Mutating a nanobody against urease subunit gamma

The target is urease subunit gamma from Haemophilus influenzae: MHLTSREQEKLMLFLAGELAAKRKARGVKLNYPETIAYIASHLQEAARDGMSVAEVMQYGSTLLTVDDVMEGVAEMVHEVQIEATFPDGTKLVTVHNPIR

The starting binder is a nanobody of 121 residues: EVQLVESGGRLVRTGGSLRLSCAASGFTGDIVQLGWFRQAPGKEREVVAAILIRLGSDWHADFVKGRFTISRDNAKNTVYLQMNSLKPEDTAVYYCAARVRGRSDSIEEYWGQGTQVTVSS

Here is the predicted structure of the unmutated complex.
């Protein structure tokens, strides 16, 4: 199997996001990398399922609350950005201050 | 034949409540999203709320949070929008929509014909 660097990065993000989701489901408060991976992986899947850029940005703000993450993490996560393919092209999508 | 049929739209007074229904049938692919959108005269269509079937969650747009609730009858392919504390700015045609993953792994969008909600002063 031959994967490009970009394909390897997306696979690693998916795995990291799945691990973060399992930890959250156990009641574990997420650290910084887990928080980034959780949000970014959910945005990727939403885009894959046909959500528009605007919808992905709104959805991203609903994923985690302050209580879902370790103390200080909400303040550290200023934004989460993904690259995803939409019907009109590949675009960067940025969710600002996603933890509310 | 793919069909989305909205019902329940009518005239209500400010502060009133209304429940919209959408019956979905005829799909041959995997439904990945069911949702409600609205379009007011002279404005762009906007998402109100959606159920993300494959992701196991739902979400609501900020402008309706706490007032509107999306739900699904698991025994039926029916999605609901409960609208409370209605305001004149909620006046719009409300559309039910489905996003379906087809056999070629493409996403297809299906829309109902819409139901008019009018909120009077």
């Amino acid at each position: 199997m031959h994967l490009t660097s970009r394909e390897q990065e997306k696979l690693m993000l998916f795995l990291a996001g799945e691990l973060a989701a399992k930890r959250k489901a156990r009641g574990v408060k997420l650290n910084y990398p887990e928080t980034i991976a959780y949000i970014a992986s959910h945005l990727q899947e939403a885009a894959r399922d046909g959500m528009s850029v605007a919808e992905v940005m709104q959805y991203g703000s609903t994923l985690l609350t302050v209580d879902d993450v370790m103390e200080g993490v909400a303040e550290m996560v200023h934004e989460v950005q993904i690259e995803a393919t939409f019907p009109d092209g590949t675009k960067l999508v940025t969710v600002h201050n996603p933890i509310r | 034949e793919v069909q989305l049929v909205e019902s329940g739209g009518r005239l209500v007074r400010t502060g009133g409540s209304l429940r919209l229904s959408c019956a979905a049938s005829g799909f041959t692919g995997d439904i990945v999203q069911l949702g409600w959108f609205r379009q007011a005269p002279g404005k762009e269509r906007e998402v109100v709320a959606a159920i993300l079937i494959r992701l196991g969650s739902d979400w609501h747009a900020d402008f309706v949070k706490g007032r509107f609730t999306i739900s699904r009858d698991n025994a039926k392919n029916t999605v609901y929008l409960q609208m409370n504390s209605l305001k004149p700015e909620d006046t719009a045609v409300y559309y039910c929509a489905a996003r379906v993953r087809g056999r070629s792994d493409s996403i297809e969008e299906y829309w109902g014909q819409g139901t008019q909600v009018t909120v009077s002063s």

Residues are numbered sequentially along each chain. All structures and binding effects described here are computed, not measured.

The site comprises two helical stretches of the target, one bearing Glu45, Arg48 and Asp49, the other Glu55, Gln58 and Tyr59, with Gly50 and Met51 in the loop between them. The nanobody meets it with its three binding loops, CDR1 to CDR3, and part of its framework. Each variant is made from the best design so far, called the template, and compared with it.

1. R54T shortens a CDR2 arginine that only grazes the target's Asp49. After this mutation, the binder is predicted to gain affinity over the starting design. Thr54 forms a hydrogen bond to Asp49. Arginine might seem the natural partner for an acid, but a short side chain probably holds its donor group in place more easily than a long, flexible one. R54T enters the template.

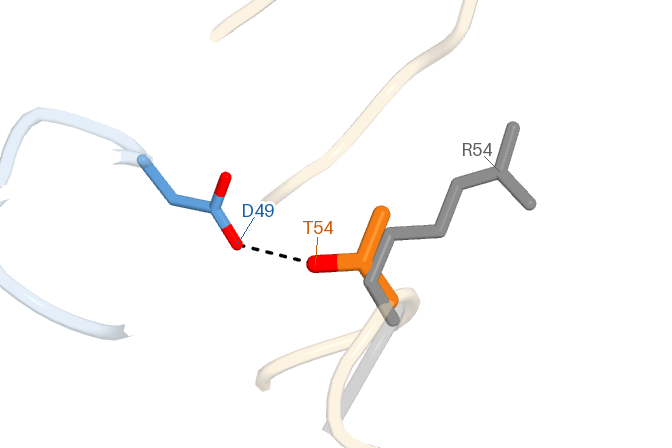
R54T is shown beside target Asp49, with the old side chain in gray, the new one in orange and the target residue in blue. Here and below, any dashes link polar atoms that lie close in one sampled model; the text follows the consensus of the predictions, so the two can differ.

2. L52I alters a CDR2 leucine lying against target Met51 and Tyr59, and I107R replaces a CDR3 isoleucine resting on target Asp49 and Gly50. Built from the template, this variant is predicted to be by far the weaker binder, and it is dropped. It has no reliable placement on the target, so its contacts cannot be read. Shifted branching at 52 or a long, charged side chain at 107 could spoil the fit, but the two effects cannot be separated.

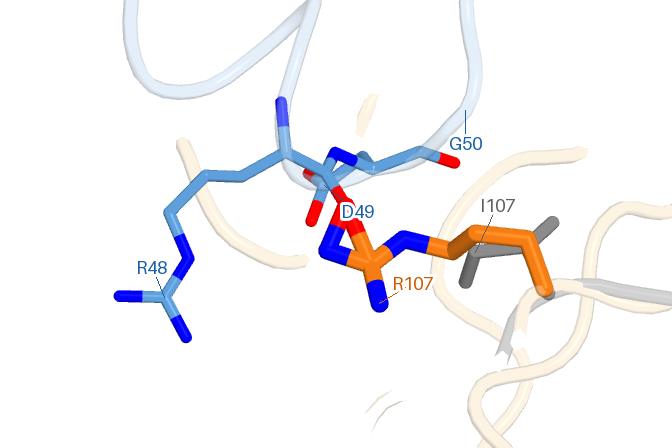
I107R is shown with target Arg48, Asp49 and Gly50.

3. R99K exchanges one positive residue for another in CDR3. Arg99 lies against target Gly50, hydrogen bonds to its backbone and forms a salt bridge with target Glu55. The variant shows poorer predicted binding, so Arg99 stays. Lysine keeps all three interactions, and binder Val47 picks up target Gln58. However, binder Gln33 leaves target Asp49, and binder Glu109 now sits near the likewise negative Glu55. Arginine's longer reach and broader charged group may accommodate these two acids better.

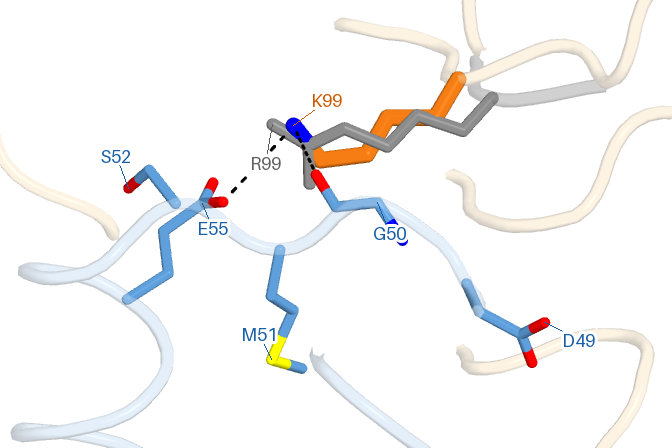
R99K is shown among target Asp49, Gly50, Met51, Ser52 and Glu55.

4. I107Y puts an aromatic ring where the binder's isoleucine covers target Asp49 and Gly50. After this mutation, the binder is expected to suffer a large loss in affinity, and the template is unchanged. No dependable bound arrangement emerges. Because glycine has no side chain, a partner can lie close to the target's backbone here, and a rigid ring may not fit where a compact aliphatic group does.

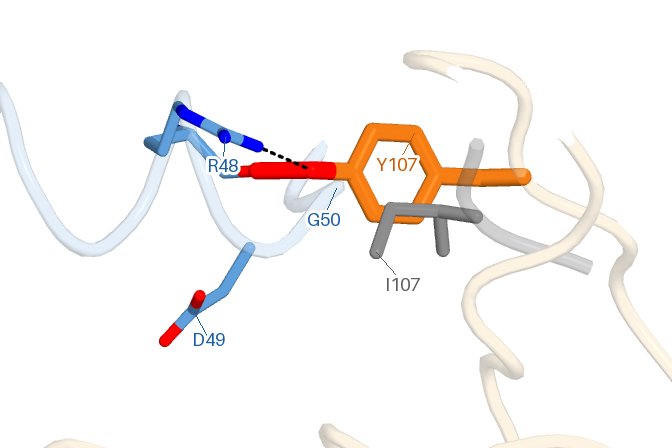
I107Y is shown beside target Arg48, Asp49 and Gly50.

5. S57D places an acid in CDR2, where serine makes only slight contact with target Tyr59. Set against the template, this variant is the stronger binder in the prediction. Asp57 hydrogen bonds to Tyr59, and nearby binder Leu55 gains contact with target Ala46 and Tyr59. A carboxylate reaches farther than serine's hydroxyl and is a good acceptor for tyrosine, which may help seat the loop. S57D is carried forward with R54T.

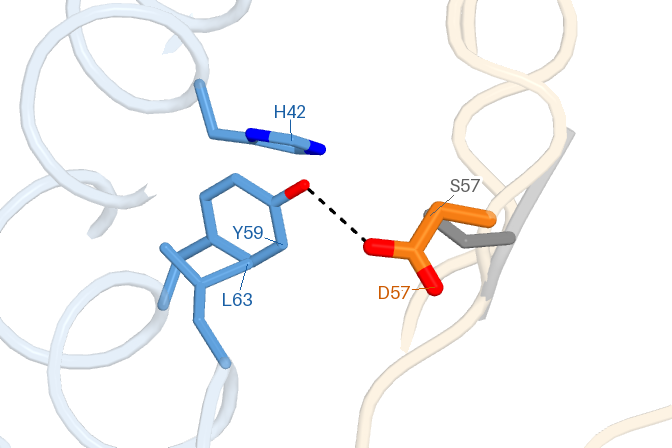
S57D is shown with target His42, Tyr59 and Leu63.

6. R99K is paired with S106E, both in CDR3. Arg99 engages target Gly50 and Glu55, while Ser106 has no lasting contact with the target. The variant shows poorer computed binding, and neither mutation is kept. Lys99 retains the packing and salt bridge but loses the backbone hydrogen bond, and Glu106 finds no partner. Binder Arg101 gains a hydrogen bond to the backbone of target Arg48, but binder Gln33, Val47 and Leu55 lose some packing, and binder Glu109 again approaches Glu55. Lysine could account for the loss, given variant 3, though the part played by S106E is unknown.

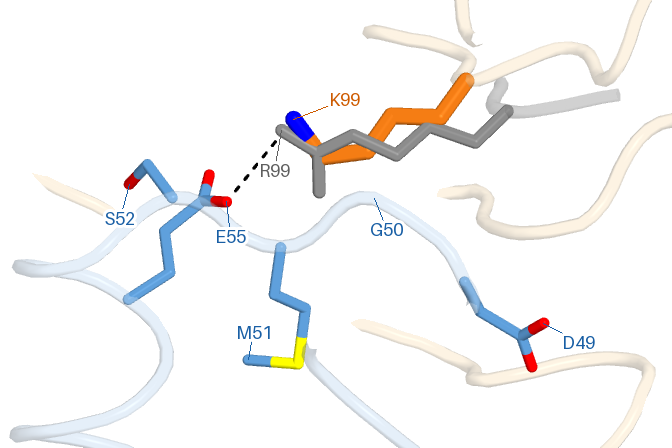
The R99K mutation of this pair is shown with target Asp49, Gly50, Met51, Ser52 and Glu55.

7. G29S and Q33S introduce two serines into CDR1. Gly29 has no stable target contact, whereas Gln33 leans on target Asp49 and Met51. After these mutations, the binder shows a predicted gain in affinity, and both join the template. Neither serine steadily touches the target, and binder Leu55 loses its contact with target Tyr59, so the contacts do not explain the gain. The loop may adopt a more suitable shape, but neither mutation can be credited alone.

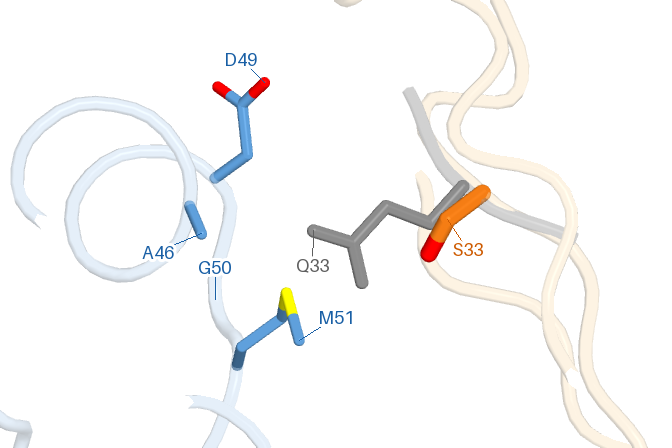
Q33S is shown near target Ala46, Asp49, Gly50 and Met51.

8. W59V shrinks a CDR2 tryptophan that spans target Met51, Gln58, Tyr59 and Thr62, while R99Y replaces the arginine that holds target Gly50 and Glu55. Made from the updated template, the variant is modelled as a much weaker binder and is discarded. Its position on the target is uncertain. Valine offers far less surface than tryptophan and tyrosine lacks arginine's charge, so either mutation could contribute.

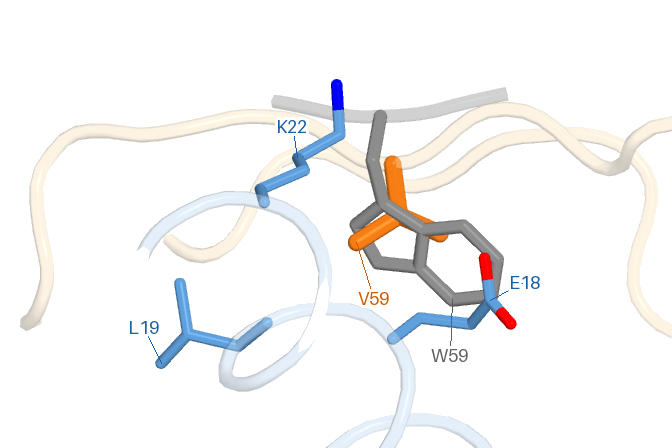
W59V is shown with target Glu18, Leu19 and Lys22, with the template superimposed on the variant's pose.

9. R99K is made alone on the template that now includes Asp57, Ser29 and Ser33. Here too, Arg99 contacts target Gly50 and Glu55. The variant shows poorer predicted binding and is set aside. Lysine preserves the packing, hydrogen bond and salt bridge, yet binder Glu109 once more lies close to Glu55. This pairing of like charges recurs in every Lys99 variant, making it a plausible cause. A mutation can evidently keep its own contacts while disturbing its surroundings.

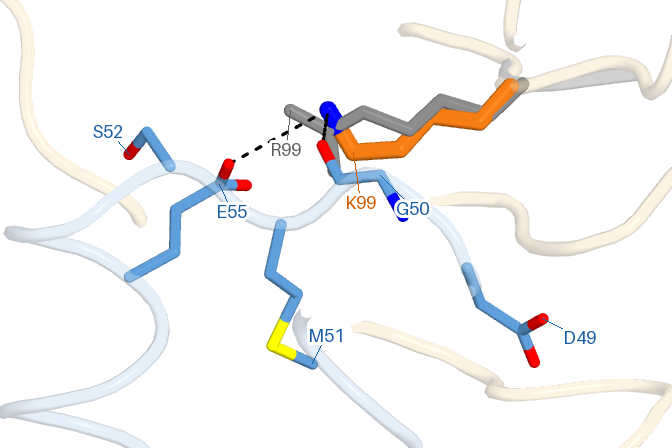
R99K is shown alongside target Asp49, Gly50, Met51, Ser52 and Glu55.

10. T54Y exchanges the CDR2 threonine that hydrogen bonds to target Asp49 for a larger residue that also bears a hydroxyl. After this mutation, the binder is predicted to lose affinity, so Thr54 remains. Tyr54 only brushes Asp49. Binder Leu55 regains target Tyr59 and binder Arg101 bonds to the backbone of target Arg48, apparently without making up the difference. Arginine and tyrosine both fail to engage Asp49 firmly, which suggests that this position needs a donor close to its own backbone.

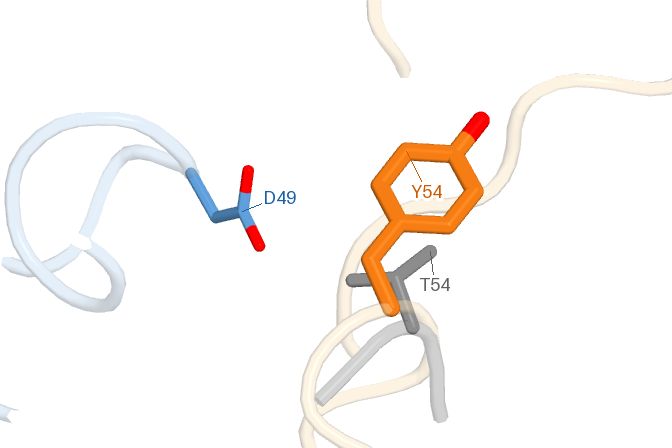
T54Y is shown next to target Asp49.

11. E109L removes a negative charge from CDR3, where Glu109 lightly touches target Gly50. The variant shows essentially unchanged binding in the prediction, and the template keeps Glu109. Leu109 makes no persistent target contact. Elsewhere, framework Lys65 comes against target Arg100, adding packing but bringing two positive charges together. With Arg99 in place, binder position 109 seems to contribute little.

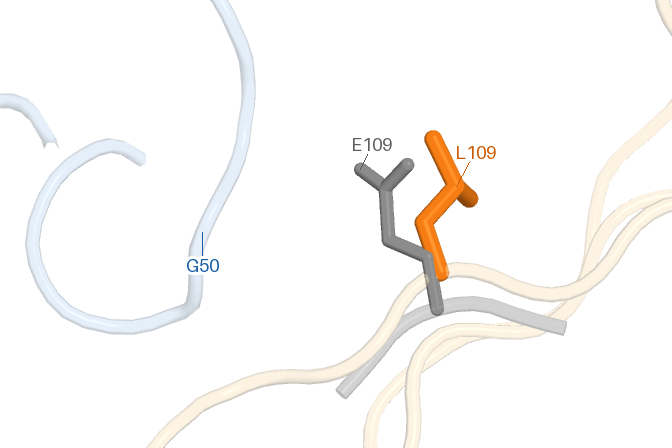
E109L is shown with target Gly50.

12. L55S puts a small polar residue in place of the CDR2 leucine that rests against target Glu45. Compared with its template, the variant is expected to be the weaker binder, and Leu55 is retained. Ser55 has no steady hold on the target, and two neighboring hydrogen bonds vanish: binder Thr54 to target Asp49, and binder Asp57 to target Tyr59. Leucine's bulk probably braces the loop so that these polar groups line up.

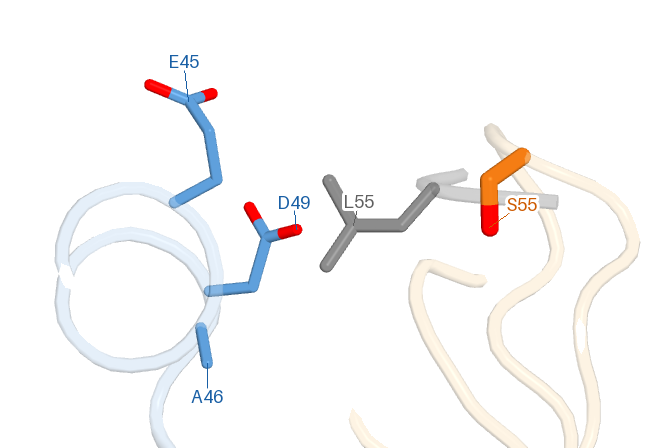
L55S is shown near target Glu45, Ala46 and Asp49.

13. I107N swaps the CDR3 isoleucine over target Asp49 and Gly50 for a polar residue of similar size. After this mutation, the binder shows a large drop in computed affinity, so Ile107 stays. Asn107 makes a hydrogen bond to the backbone of Asp49, but the packing is gone. The bond probably cannot repay both that loss and the cost of stripping water from an amide. Together with I107Y, this points to a need for compact, nonpolar bulk.

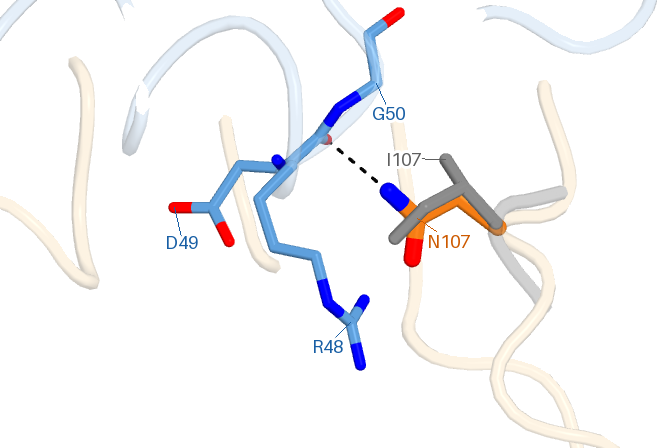
I107N is shown beside target Arg48, Asp49 and Gly50.

14. D105G removes the CDR3 side chain that forms a salt bridge with target Arg48. The resulting variant is predicted to be neither clearly stronger nor weaker than the template, and it is not adopted. Gly105 has no stable contact with the target. The bridge may be worth little because its charges are nearly as well satisfied by water, as is common on protein surfaces.

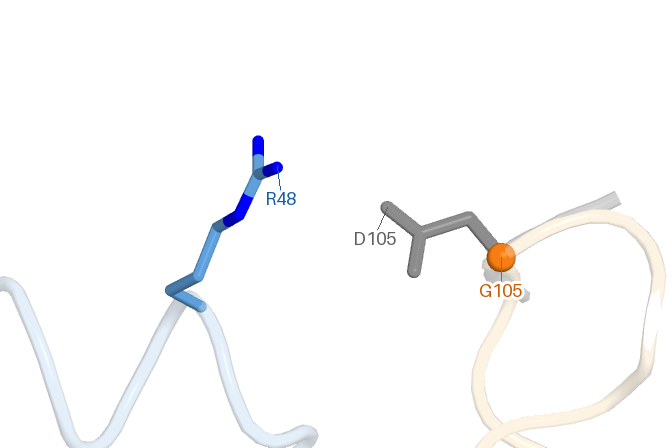
D105G is shown with target Arg48.

15. R99Y, on its own, places a neutral ring where the binder's arginine reaches target Gly50 and Glu55. The variant shows far poorer predicted binding, and the template stands. No trustworthy pose is found, even with binder Trp59 present. Tyrosine cannot form the salt bridge and probably fits poorly against the target's loop. Since this mutation alone suffices for a large loss, variant 8 leaves the cost of W59V unresolved.

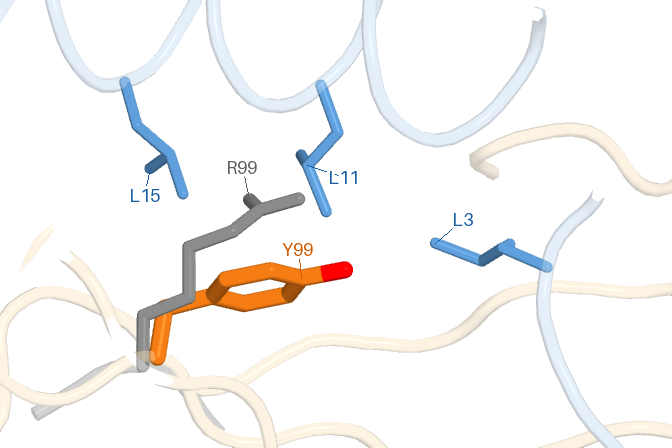
R99Y is shown with target Leu3, Leu11 and Leu15, with the template superimposed on the variant's pose.

The best design is variant 7, which carries G29S, Q33S, R54T and S57D: EVQLVESGGRLVRTGGSLRLSCAASGFTSDIVSLGWFRQAPGKEREVVAAILITLGDDWHADFVKGRFTISRDNAKNTVYLQMNSLKPEDTAVYYCAARVRGRSDSIEEYWGQGTQVTVSS

It is predicted to bind far better than the starting nanobody, with moderate confidence in the modelled interface.

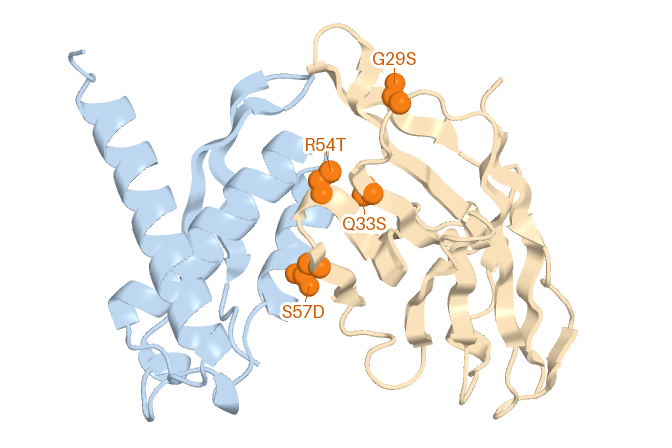
The whole final complex is shown with the target in pale blue, the binder in pale orange and the side chains that differ from the start as orange spheres.

Against this target, the predictions favor a binder that grips the region around target Gly50 with two CDR3 residues. Position 99 calls for arginine, which joins the Gly50 backbone to target Glu55; lysine falls short and tyrosine far shorter. Position 107 calls for a compact hydrophobic residue such as isoleucine.

In CDR2, they favor a short hydrogen bond donor at 54 for target Asp49, an acceptor such as aspartate at 57 for target Tyr59, and leucine at 55, apparently to support both. Binder Leu52 and Trp59 cover target Met51 and Tyr59, though neither is tested alone. The CDR1 serines at 29 and 33 are favored as a pair, while binder positions 105 and 109 each tolerate the uncharged replacement tried. The predictions argue against long or bulky side chains at 54, trimming Leu55 to serine, replacing Arg99, and trading the packing of Ile107 for a tyrosine ring or a polar amide.